# Designing a minibinder against a bacterial DUF4926 domain-containing protein

Target, a bacterial DUF4926 domain-containing protein: MKLLDVVALLEDLPEISLYQGQVGTIVEEYEPGVFEVEFSNLTGHAYAIETLKAHQLMLLYYHCF

Starting minibinder: SVKAQAVSALEAAKARREEYRKDPSEENLAALRQALFDGVAVFRTAAEEFGDDKMLKSLDEVEEFLQDPENDLMIILSAVIRYFQRQLDKIKAQ

Structure prediction before any mutation:
Amino acid sequence: MKLLDVVALLEDLPEISLYQGQVGTIVEEYEPGVFEVEFSNLTGHAYAIETLKAHQLMLLYYHCF
Amino acid sequence: SVKAQAVSALEAAKARREEYRKDPSEENLAALRQALFDGVAVFRTAAEEFGDDKMLKSLDEVEEFLQDPENDLMIILSAVIRYFQRQLDKIKAQ
């Protein structure tokens, strides 16, 4: 899991209005397993940017979707 | 200055993103991708000038990513612009 990987959130985080299945892109790796993730719609309009850990994220293979 | 060049490259990439959003043609996609490649080169010059080896490594990763034409989703191309903004913020904090 690395910079520019597309990821899905694996859990609900209602306190920051993020929910399981929302899709984001990694925009920074602060340290191993700790990432800044930009959540955006399909046209690339960002609606949230959050620091998340690898265990909260699932890597997506976007070419198949 | 290299800071001014980085600001200009970021603004050029944002402008091409907006043109592609308005008209998602092959020509506008190619223009956006070229602006992102140009941005990598400018930010690499900045990272070299400031001796920022971490940014040099991440720029190599971004460039490799952009070389794959299958990497054409707006969510990803827009994330490259976010990445550039974050690097510019670091440069300005110097």
């Amino acid at each position: 899991m690395k910079l520019l990987d597309v990821v899905a959130l694996l859990e609900d985080l209602p306190e920051i209005s993020l929910y399981q299945g929302q899709v984001g892109t990694i925009v920074e790796e602060y340290e191993p397993g700790v990432f800044e993730v930009e959540f955006s719609n399909l046209t690339g309009h960002a609606y949230a940017i959050e620091t998340l850990k690898a265990h909260q994220l699932m890597l997506l293979y976007y070419h198949c979707f | 200055s290299v800071k001014a060049q980085a600001v200009s490259a970021l603004e050029a990439a944002k402008a091409r993103r907006e043109e592609y959003r308005k008209d998602p043609s092959e020509e506008n996609l190619a223009a956006l991708r070229q602006a992102l490649f140009d941005g990598v080169a400018v930010f690499r010059t900045a990272a070299e000038e400031f001796g920022d080896d971490k940014m040099l490594k991440s720029l190599d990763e971004v460039e490799e990513f952009l070389q794959d034409p299958e990497n054409d989703l707006m969510i990803i191309l827009s994330a490259v612009i976010r990445y550039f903004q974050r690097q510019l913020d670091k440069i300005k904090a110097q």

Nothing here comes from an experiment: the structures and all effects on binding are computed predictions.

## Step 1

Problem: What does I75L+R86N, in binder helix 4, do to the starting design?

Solution: The modelled interface improves, and this variant becomes the parent sequence. I75 rests against target V23 and G24, whereas L75 only brushes that area. N86 gives up the arginine's salt bridges to target E28 and E36 and its hydrogen bond to Y30, while binder Q87 gains a hydrogen bond to target E28. With so much lost, the contacts do not readily explain the gain, and neither substitution can be credited alone.

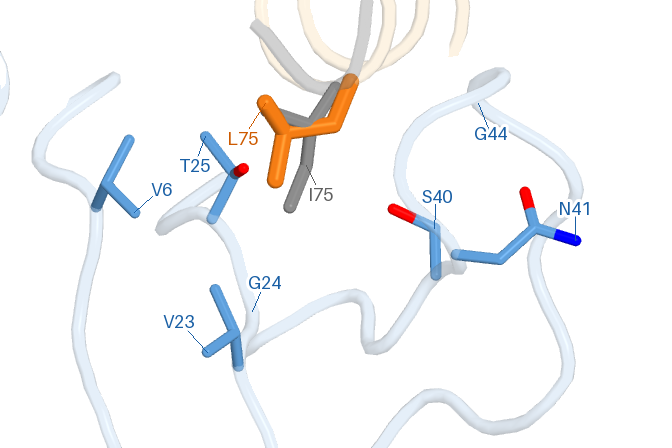
I75L near target V23, G24 and T25, with the old side chain gray, the new one orange and target residues blue. Throughout, dashed lines are the polar contacts of just the one model drawn; some don't hold up in repeat predictions, and the text doesn't count them.

## Step 2

Problem: How does Y83F+K90E, further along helix 4, fare?

Solution: It ranks worse and is dropped. Either ring at binder position 83 lies against target L3, but E90 cannot keep the lysine's salt bridge to target E28. Charge reversal beside an acidic patch is a plausible cause, though the missing tyrosine hydroxyl may also matter.

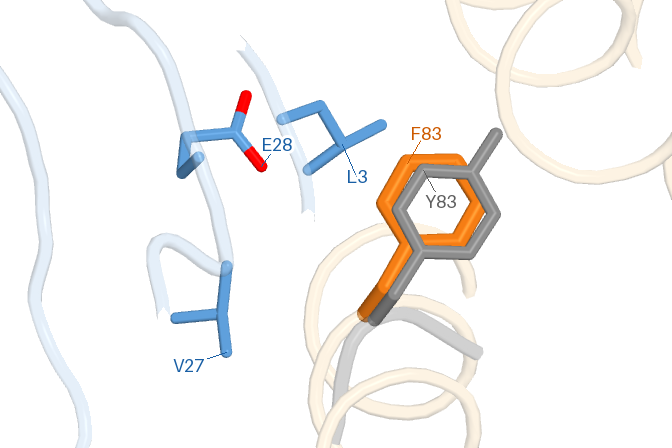
Y83F with target L3, V27 and E28.

## Step 3

Problem: What follows from N71Y+M74R, in a binder loop and the start of helix 4?

Solution: The modelled interface deteriorates sharply, so the parent sequence stays. Y71 trades a hydrogen bond with target H63 for packing against Y61, and R74 meets target L42 instead of T43. Some contacts appear elsewhere, but binder R21, L73 and I76 lose packing, suggesting that the larger side chains disturb the surrounding fit.

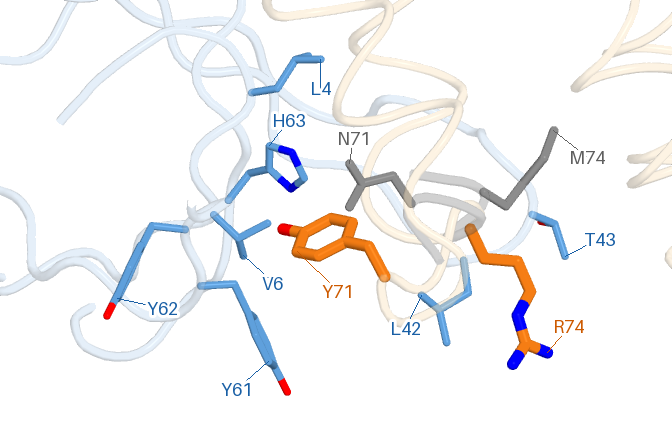
N71Y+M74R among target L42, T43, Y61 and H63.

## Step 4

Problem: What is the effect of F65Y+N71T, in helix 3 and the following loop?

Solution: The pair is predicted to be strongly deleterious and is discarded. Y65 keeps target L4, reaches K2 and hydrogen-bonds to D5, but T71 loses the hydrogen bond to target H63. Binder L73, M74 and I76 also lose packing, which may outweigh the gains elsewhere.

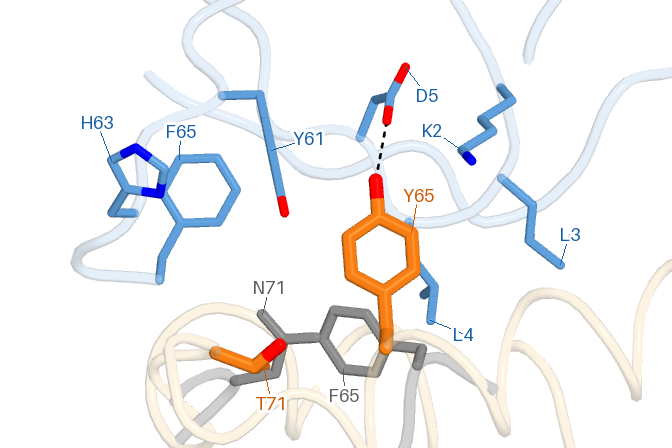
F65Y+N71T beside target K2, L4, D5 and H63.

## Step 5

Problem: How does N86S, in helix 4, compare with the parent sequence?

Solution: Serine ranks worse, so N86 remains. The asparagine only grazes target V27, E28 and E36, and the shorter serine grazes just E28. Reach toward this acidic patch may count even when contact is light.

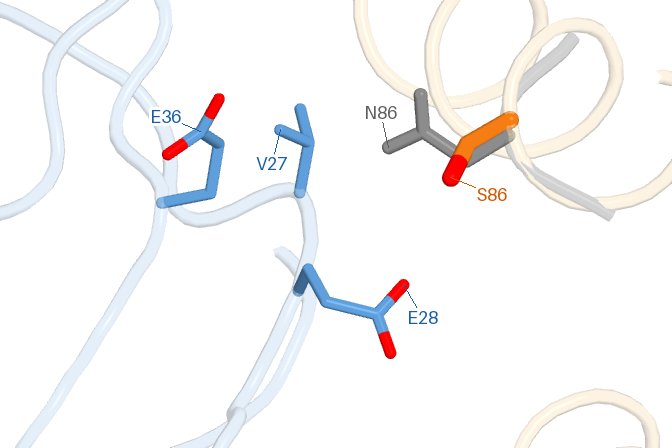
N86S facing target V27, E28 and E36.

## Step 6

Problem: What happens with I76G+K90R, at opposite ends of helix 4?

Solution: The change is predicted to be neutral and is not carried forward. R90 preserves the salt bridge to target E28, as expected of another positive side chain. G76 loses packing against target V6 and Y62, but binder V62 now meets target L4, and binder L75 meets target V6 and makes a backbone hydrogen bond to T25. These gains may compensate.

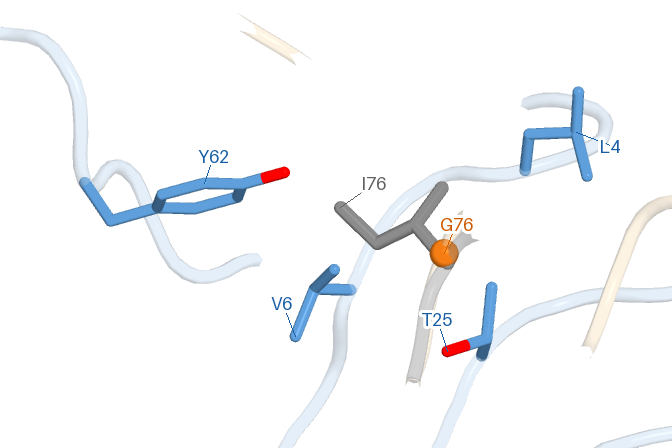
I76G with target L4, V6, T25 and Y62.

## Step 7

Problem: Where does N71S+A79R, in the loop and mid-helix 4, leave the design?

Solution: It ranks far worse and is set aside. In the parent sequence, N71 hydrogen-bonds to target H63 and A79 sits against target T25. The variant cannot be placed reliably, so its contacts are unknown. Arginine may be too large for the alanine's space, although N71S could contribute.

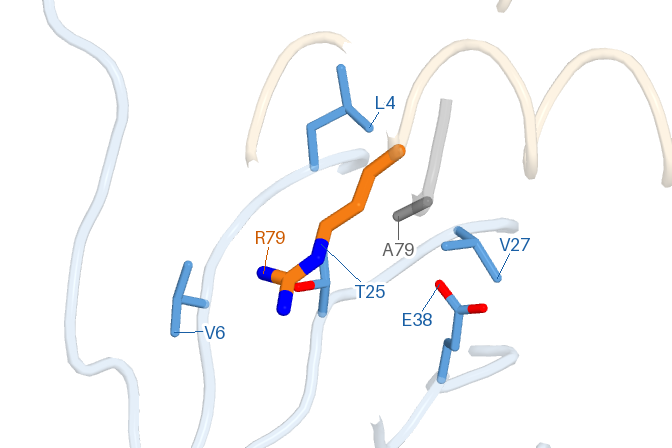
A79R near target V6, T25, V27 and E38.

## Step 8

Problem: What does Y83I do in helix 4?

Solution: The modelled interface deteriorates greatly, and Y83 is retained. Tyrosine lies against target L3, while isoleucine touches L4 and V27 as well. Despite new polar contacts elsewhere, binder N71, L73 and I76 lose their respective contacts with target H63, Y62 and V6. The branched side chain may gain local packing at the expense of the wider fit.

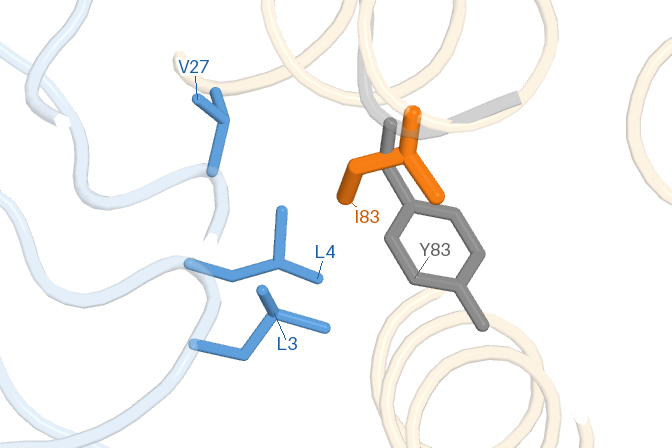
Y83I against target L3, L4 and V27.

## Step 9

Problem: What comes of F65Y+L75I, which alters helix 3 and restores the original isoleucine in helix 4?

Solution: The pair is predicted to be beneficial and gives the new parent sequence. Y65 covers target L4 as phenylalanine does. I75 replaces the leucine's glancing contacts with a backbone hydrogen bond to target T25, and binder I76 gains packing against target L4. Helix 4 may be better seated, but the contributions of the substitutions cannot be separated.

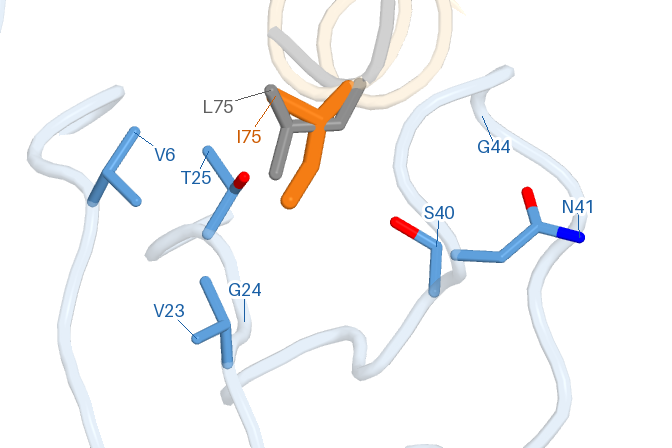
L75I with target V6, V23, G24 and T25.

## Step 10

Problem: How does the design respond to S58T in helix 3?

Solution: It ranks far worse, and serine stays. S58 only skims target L3, yet the variant has no dependable modelled position on the target. The contacts do not explain this, though a beta-branched residue might strain the helix.

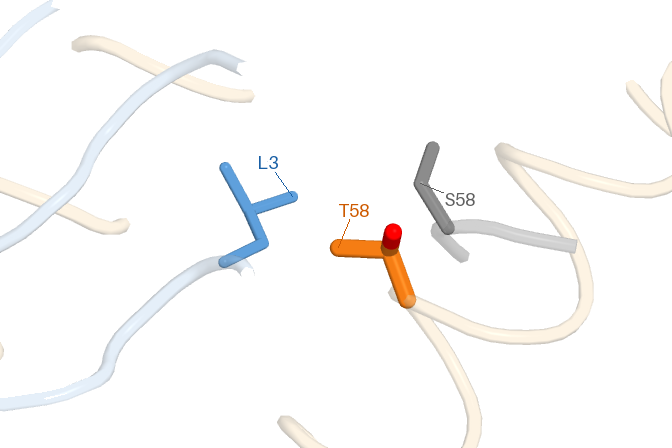
S58T beside target L3.

## Step 11

Problem: What does an aromatic ring, through I75F, do early in helix 4?

Solution: The substitution is predicted to be deleterious and is not kept. F75 reaches target V6 and L42, but its backbone hydrogen bond to T25 disappears, as does the contact of binder I76 with target L4. The ring may hold the helix slightly away from the target strand.

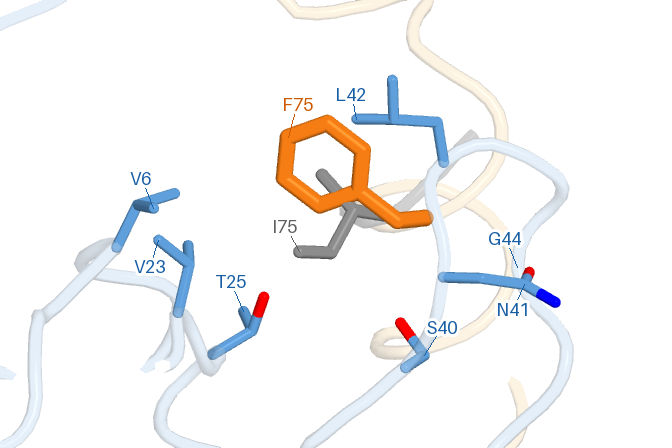
I75F among target V6, T25 and L42.

## Step 12

Problem: How do the charge changes of E61R+N86E, in helices 3 and 4, play out?

Solution: The modelled interface deteriorates severely, leaving the parent sequence unchanged. Where E61 hardly reaches the target, R61 forms a salt bridge to target D5 and a hydrogen bond to the L3 backbone. However, N86, which now hydrogen-bonds to target E36, becomes a negative charge near target E28. The binder shifts, and its Y65 leaves target L4. Either repulsion or the pull of the new arginine could be responsible.

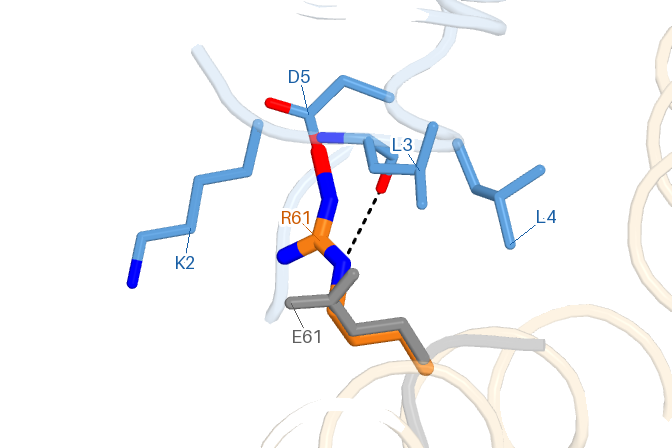
E61R with target K2, L3 and D5, the old binder laid onto the new pose.

## Step 13

Problem: What is the result of I76G+R82E, both in helix 4?

Solution: This variant ranks far worse and is dropped. G76 gives up packing against target L4 and V6. E82 still lies against target V27 and I49, but the salt bridge to E38 gives way to a negative charge near target E36 and E38. Since I76G is tolerated in step 6, repulsion is the likelier cause, though the accompanying sequence differs there.

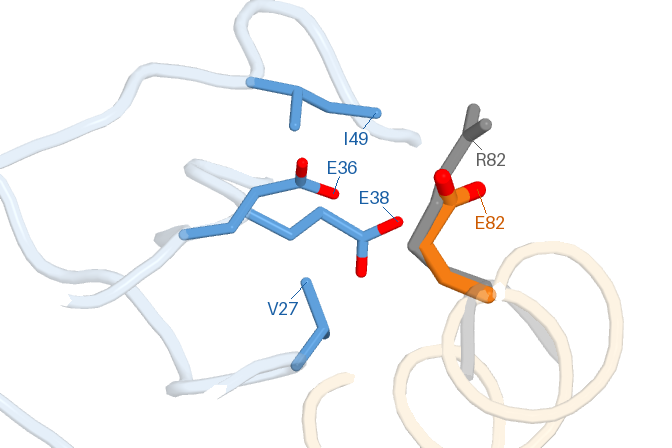
R82E with target V27, E36, E38 and I49.

## Step 14

Problem: What does A79L do in the middle of helix 4?

Solution: Leucine is predicted to be highly deleterious, so alanine remains. A79 fits against target T25, and with leucine no reliable complex emerges. Together with the arginine in step 7, this suggests that the helix lies too close to the target here for a large side chain.

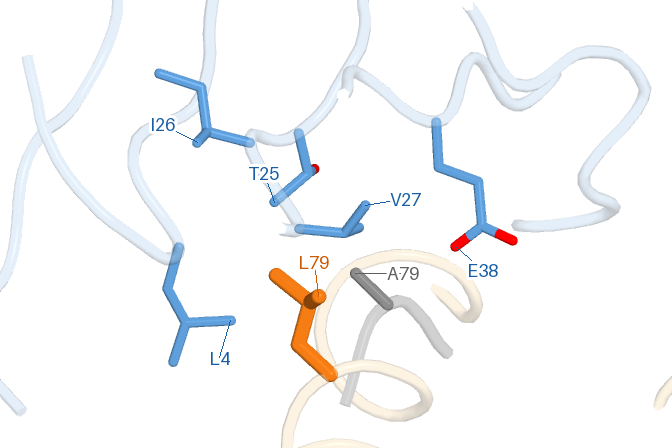
A79L near target L4, T25 and V27.

## Step 15

Problem: How does K54L+V62K, in helix 3, turn out?

Solution: It ranks far worse and is discarded. In the parent sequence, K54 hydrogen-bonds to the backbone of target E29, and V62 lightly touches target L3 and L4. The variant's placement is too uncertain to read. Leucine's side chain cannot make that hydrogen bond, and lysine may be ill-suited to a nonpolar neighbourhood, so either could be at fault.

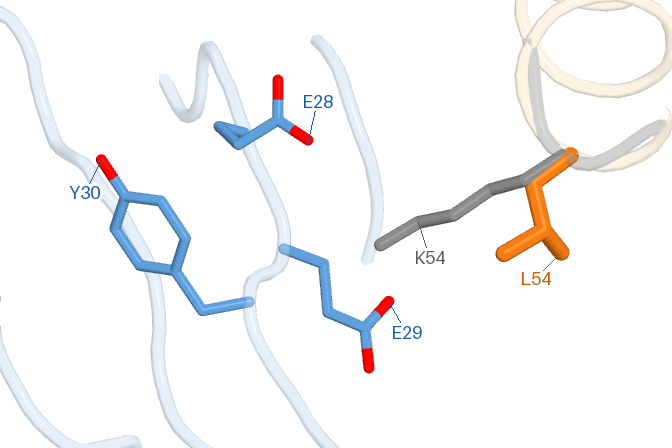
K54L near target E28, E29 and Y30, the variant laid onto the earlier design's pose.

## Step 16

Problem: What happens when I75Q puts a polar side chain early in helix 4?

Solution: The modelled interface deteriorates, and I75 stays. Q75 leans on target L42 but loses the backbone hydrogen bond to T25, and binder I76 leaves target L4, although binder Y65 gains contacts with target K2 and D5. The same losses occur with phenylalanine, suggesting that shape matters here beyond hydrophobicity.

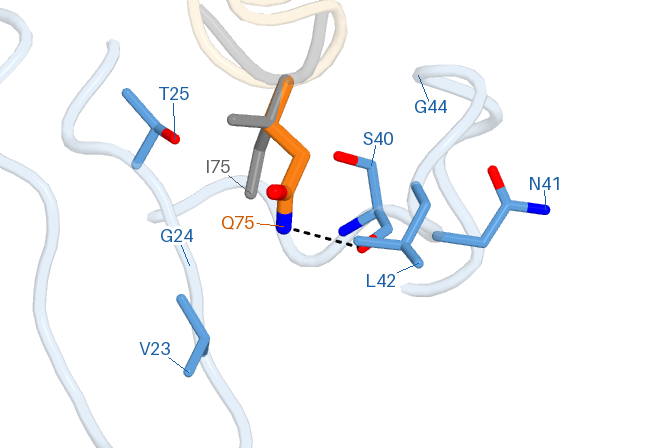
I75Q with target V23, T25 and L42.

## Step 17

Problem: What is the effect of R21S+N71H, in helix 1 and the loop before helix 4?

Solution: The pair is predicted to be deleterious and is not adopted. R21 hydrogen-bonds to the backbone of target G44 and lies along H45, whereas serine makes no lasting contact. H71 meets target Y62, where N71 by now has no stable partner. Lost reach from helix 1 may outweigh that gain, and binder I76 and S78 also lose some packing.

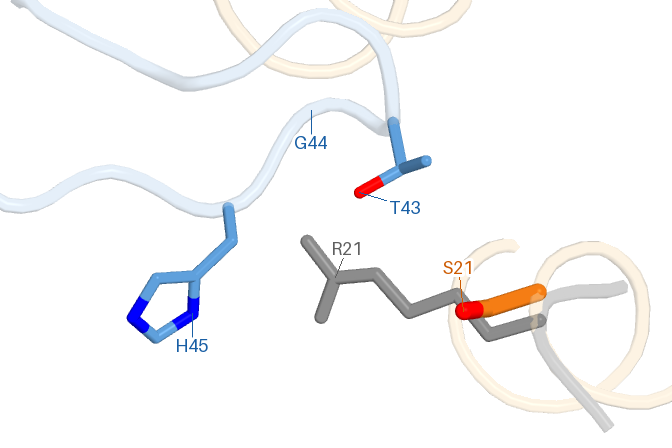
R21S facing target T43, G44 and H45.

## Step 18

Problem: How does R21W fare in helix 1?

Solution: It ranks better and becomes the parent sequence. W21 keeps the packing against target H45 and hydrogen-bonds to the backbone of T43 instead of G44, while binder I76 gains contact with target Y61. The indole plausibly suits this loop by combining a broad, rigid face with a hydrogen-bond donor.

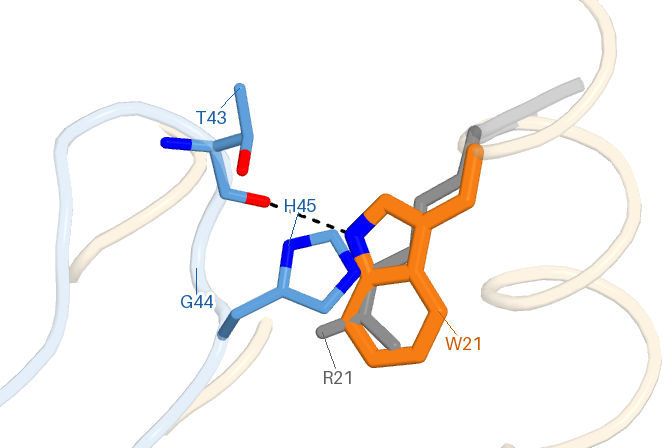
R21W facing target T43, G44 and H45.

## Step 19

Problem: What does M74W+I75N do at the start of helix 4?

Solution: The modelled interface deteriorates markedly, and the parent sequence stands. W74 keeps the methionine's contact with target T43 and adds G44, while binder S78 loses its packing and hydrogen bond there. N75 loses the backbone hydrogen bond to target T25. Tryptophan may crowd out S78, but neither substitution is tested alone.

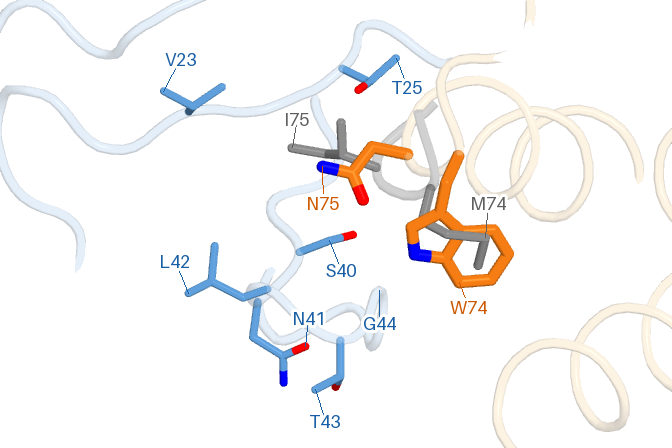
M74W+I75N among target T25, N41, T43 and G44.

## What this target wants from a binder

The best design, from step 18, carries R21W+F65Y+R86N. It ranks far better than the start, and its interface is predicted with confidence.

Final minibinder: SVKAQAVSALEAAKARREEYWKDPSEENLAALRQALFDGVAVFRTAAEEFGDDKMLKSLDEVEEYLQDPENDLMIILSAVIRYFQNQLDKIKAQ

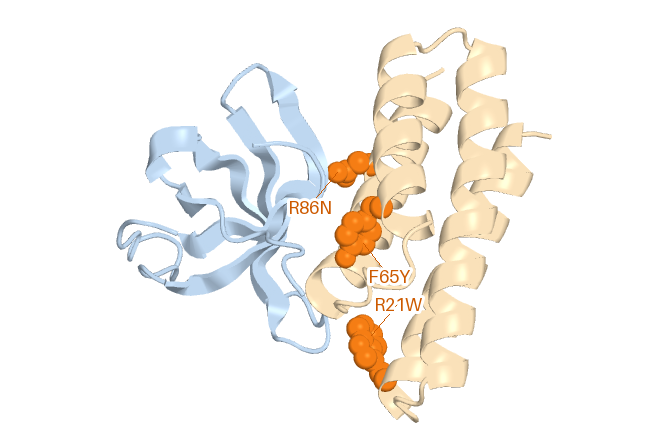
The final complex, with the target pale blue, the binder pale orange and the side chains changed by R21W+F65Y+R86N as orange spheres.

The predictions favor an interface carried by binder helix 4 lying across the target's strands. Binder I76, V80 and Y83, helped by Y65 from helix 3, cover the nonpolar patch of target L3, L4 and V6. Near target T25, the preferred binder residues are a small alanine at 79 and isoleucine at 75, whose backbone makes a hydrogen bond there.

The target's acidic patch calls for positive or neutral polar partners: binder R82 pairs with target E38, binder N86 with target E36, and binder Q87 and K90 with target E28. The target loop from T43 to H45 is best met by binder M74, S78 and a large hydrogen-bond donor at 21, with tryptophan ahead of arginine.

In the binder, the predictions disfavor glutamate facing the acidic patch, bulk at 79, aromatic or polar replacements at 75, isoleucine at 83, serine at 86 and threonine at 58. Variants that change binder N71 also rank worse, though always alongside another substitution. Extra local contacts are a poor guide when existing ones are lost elsewhere.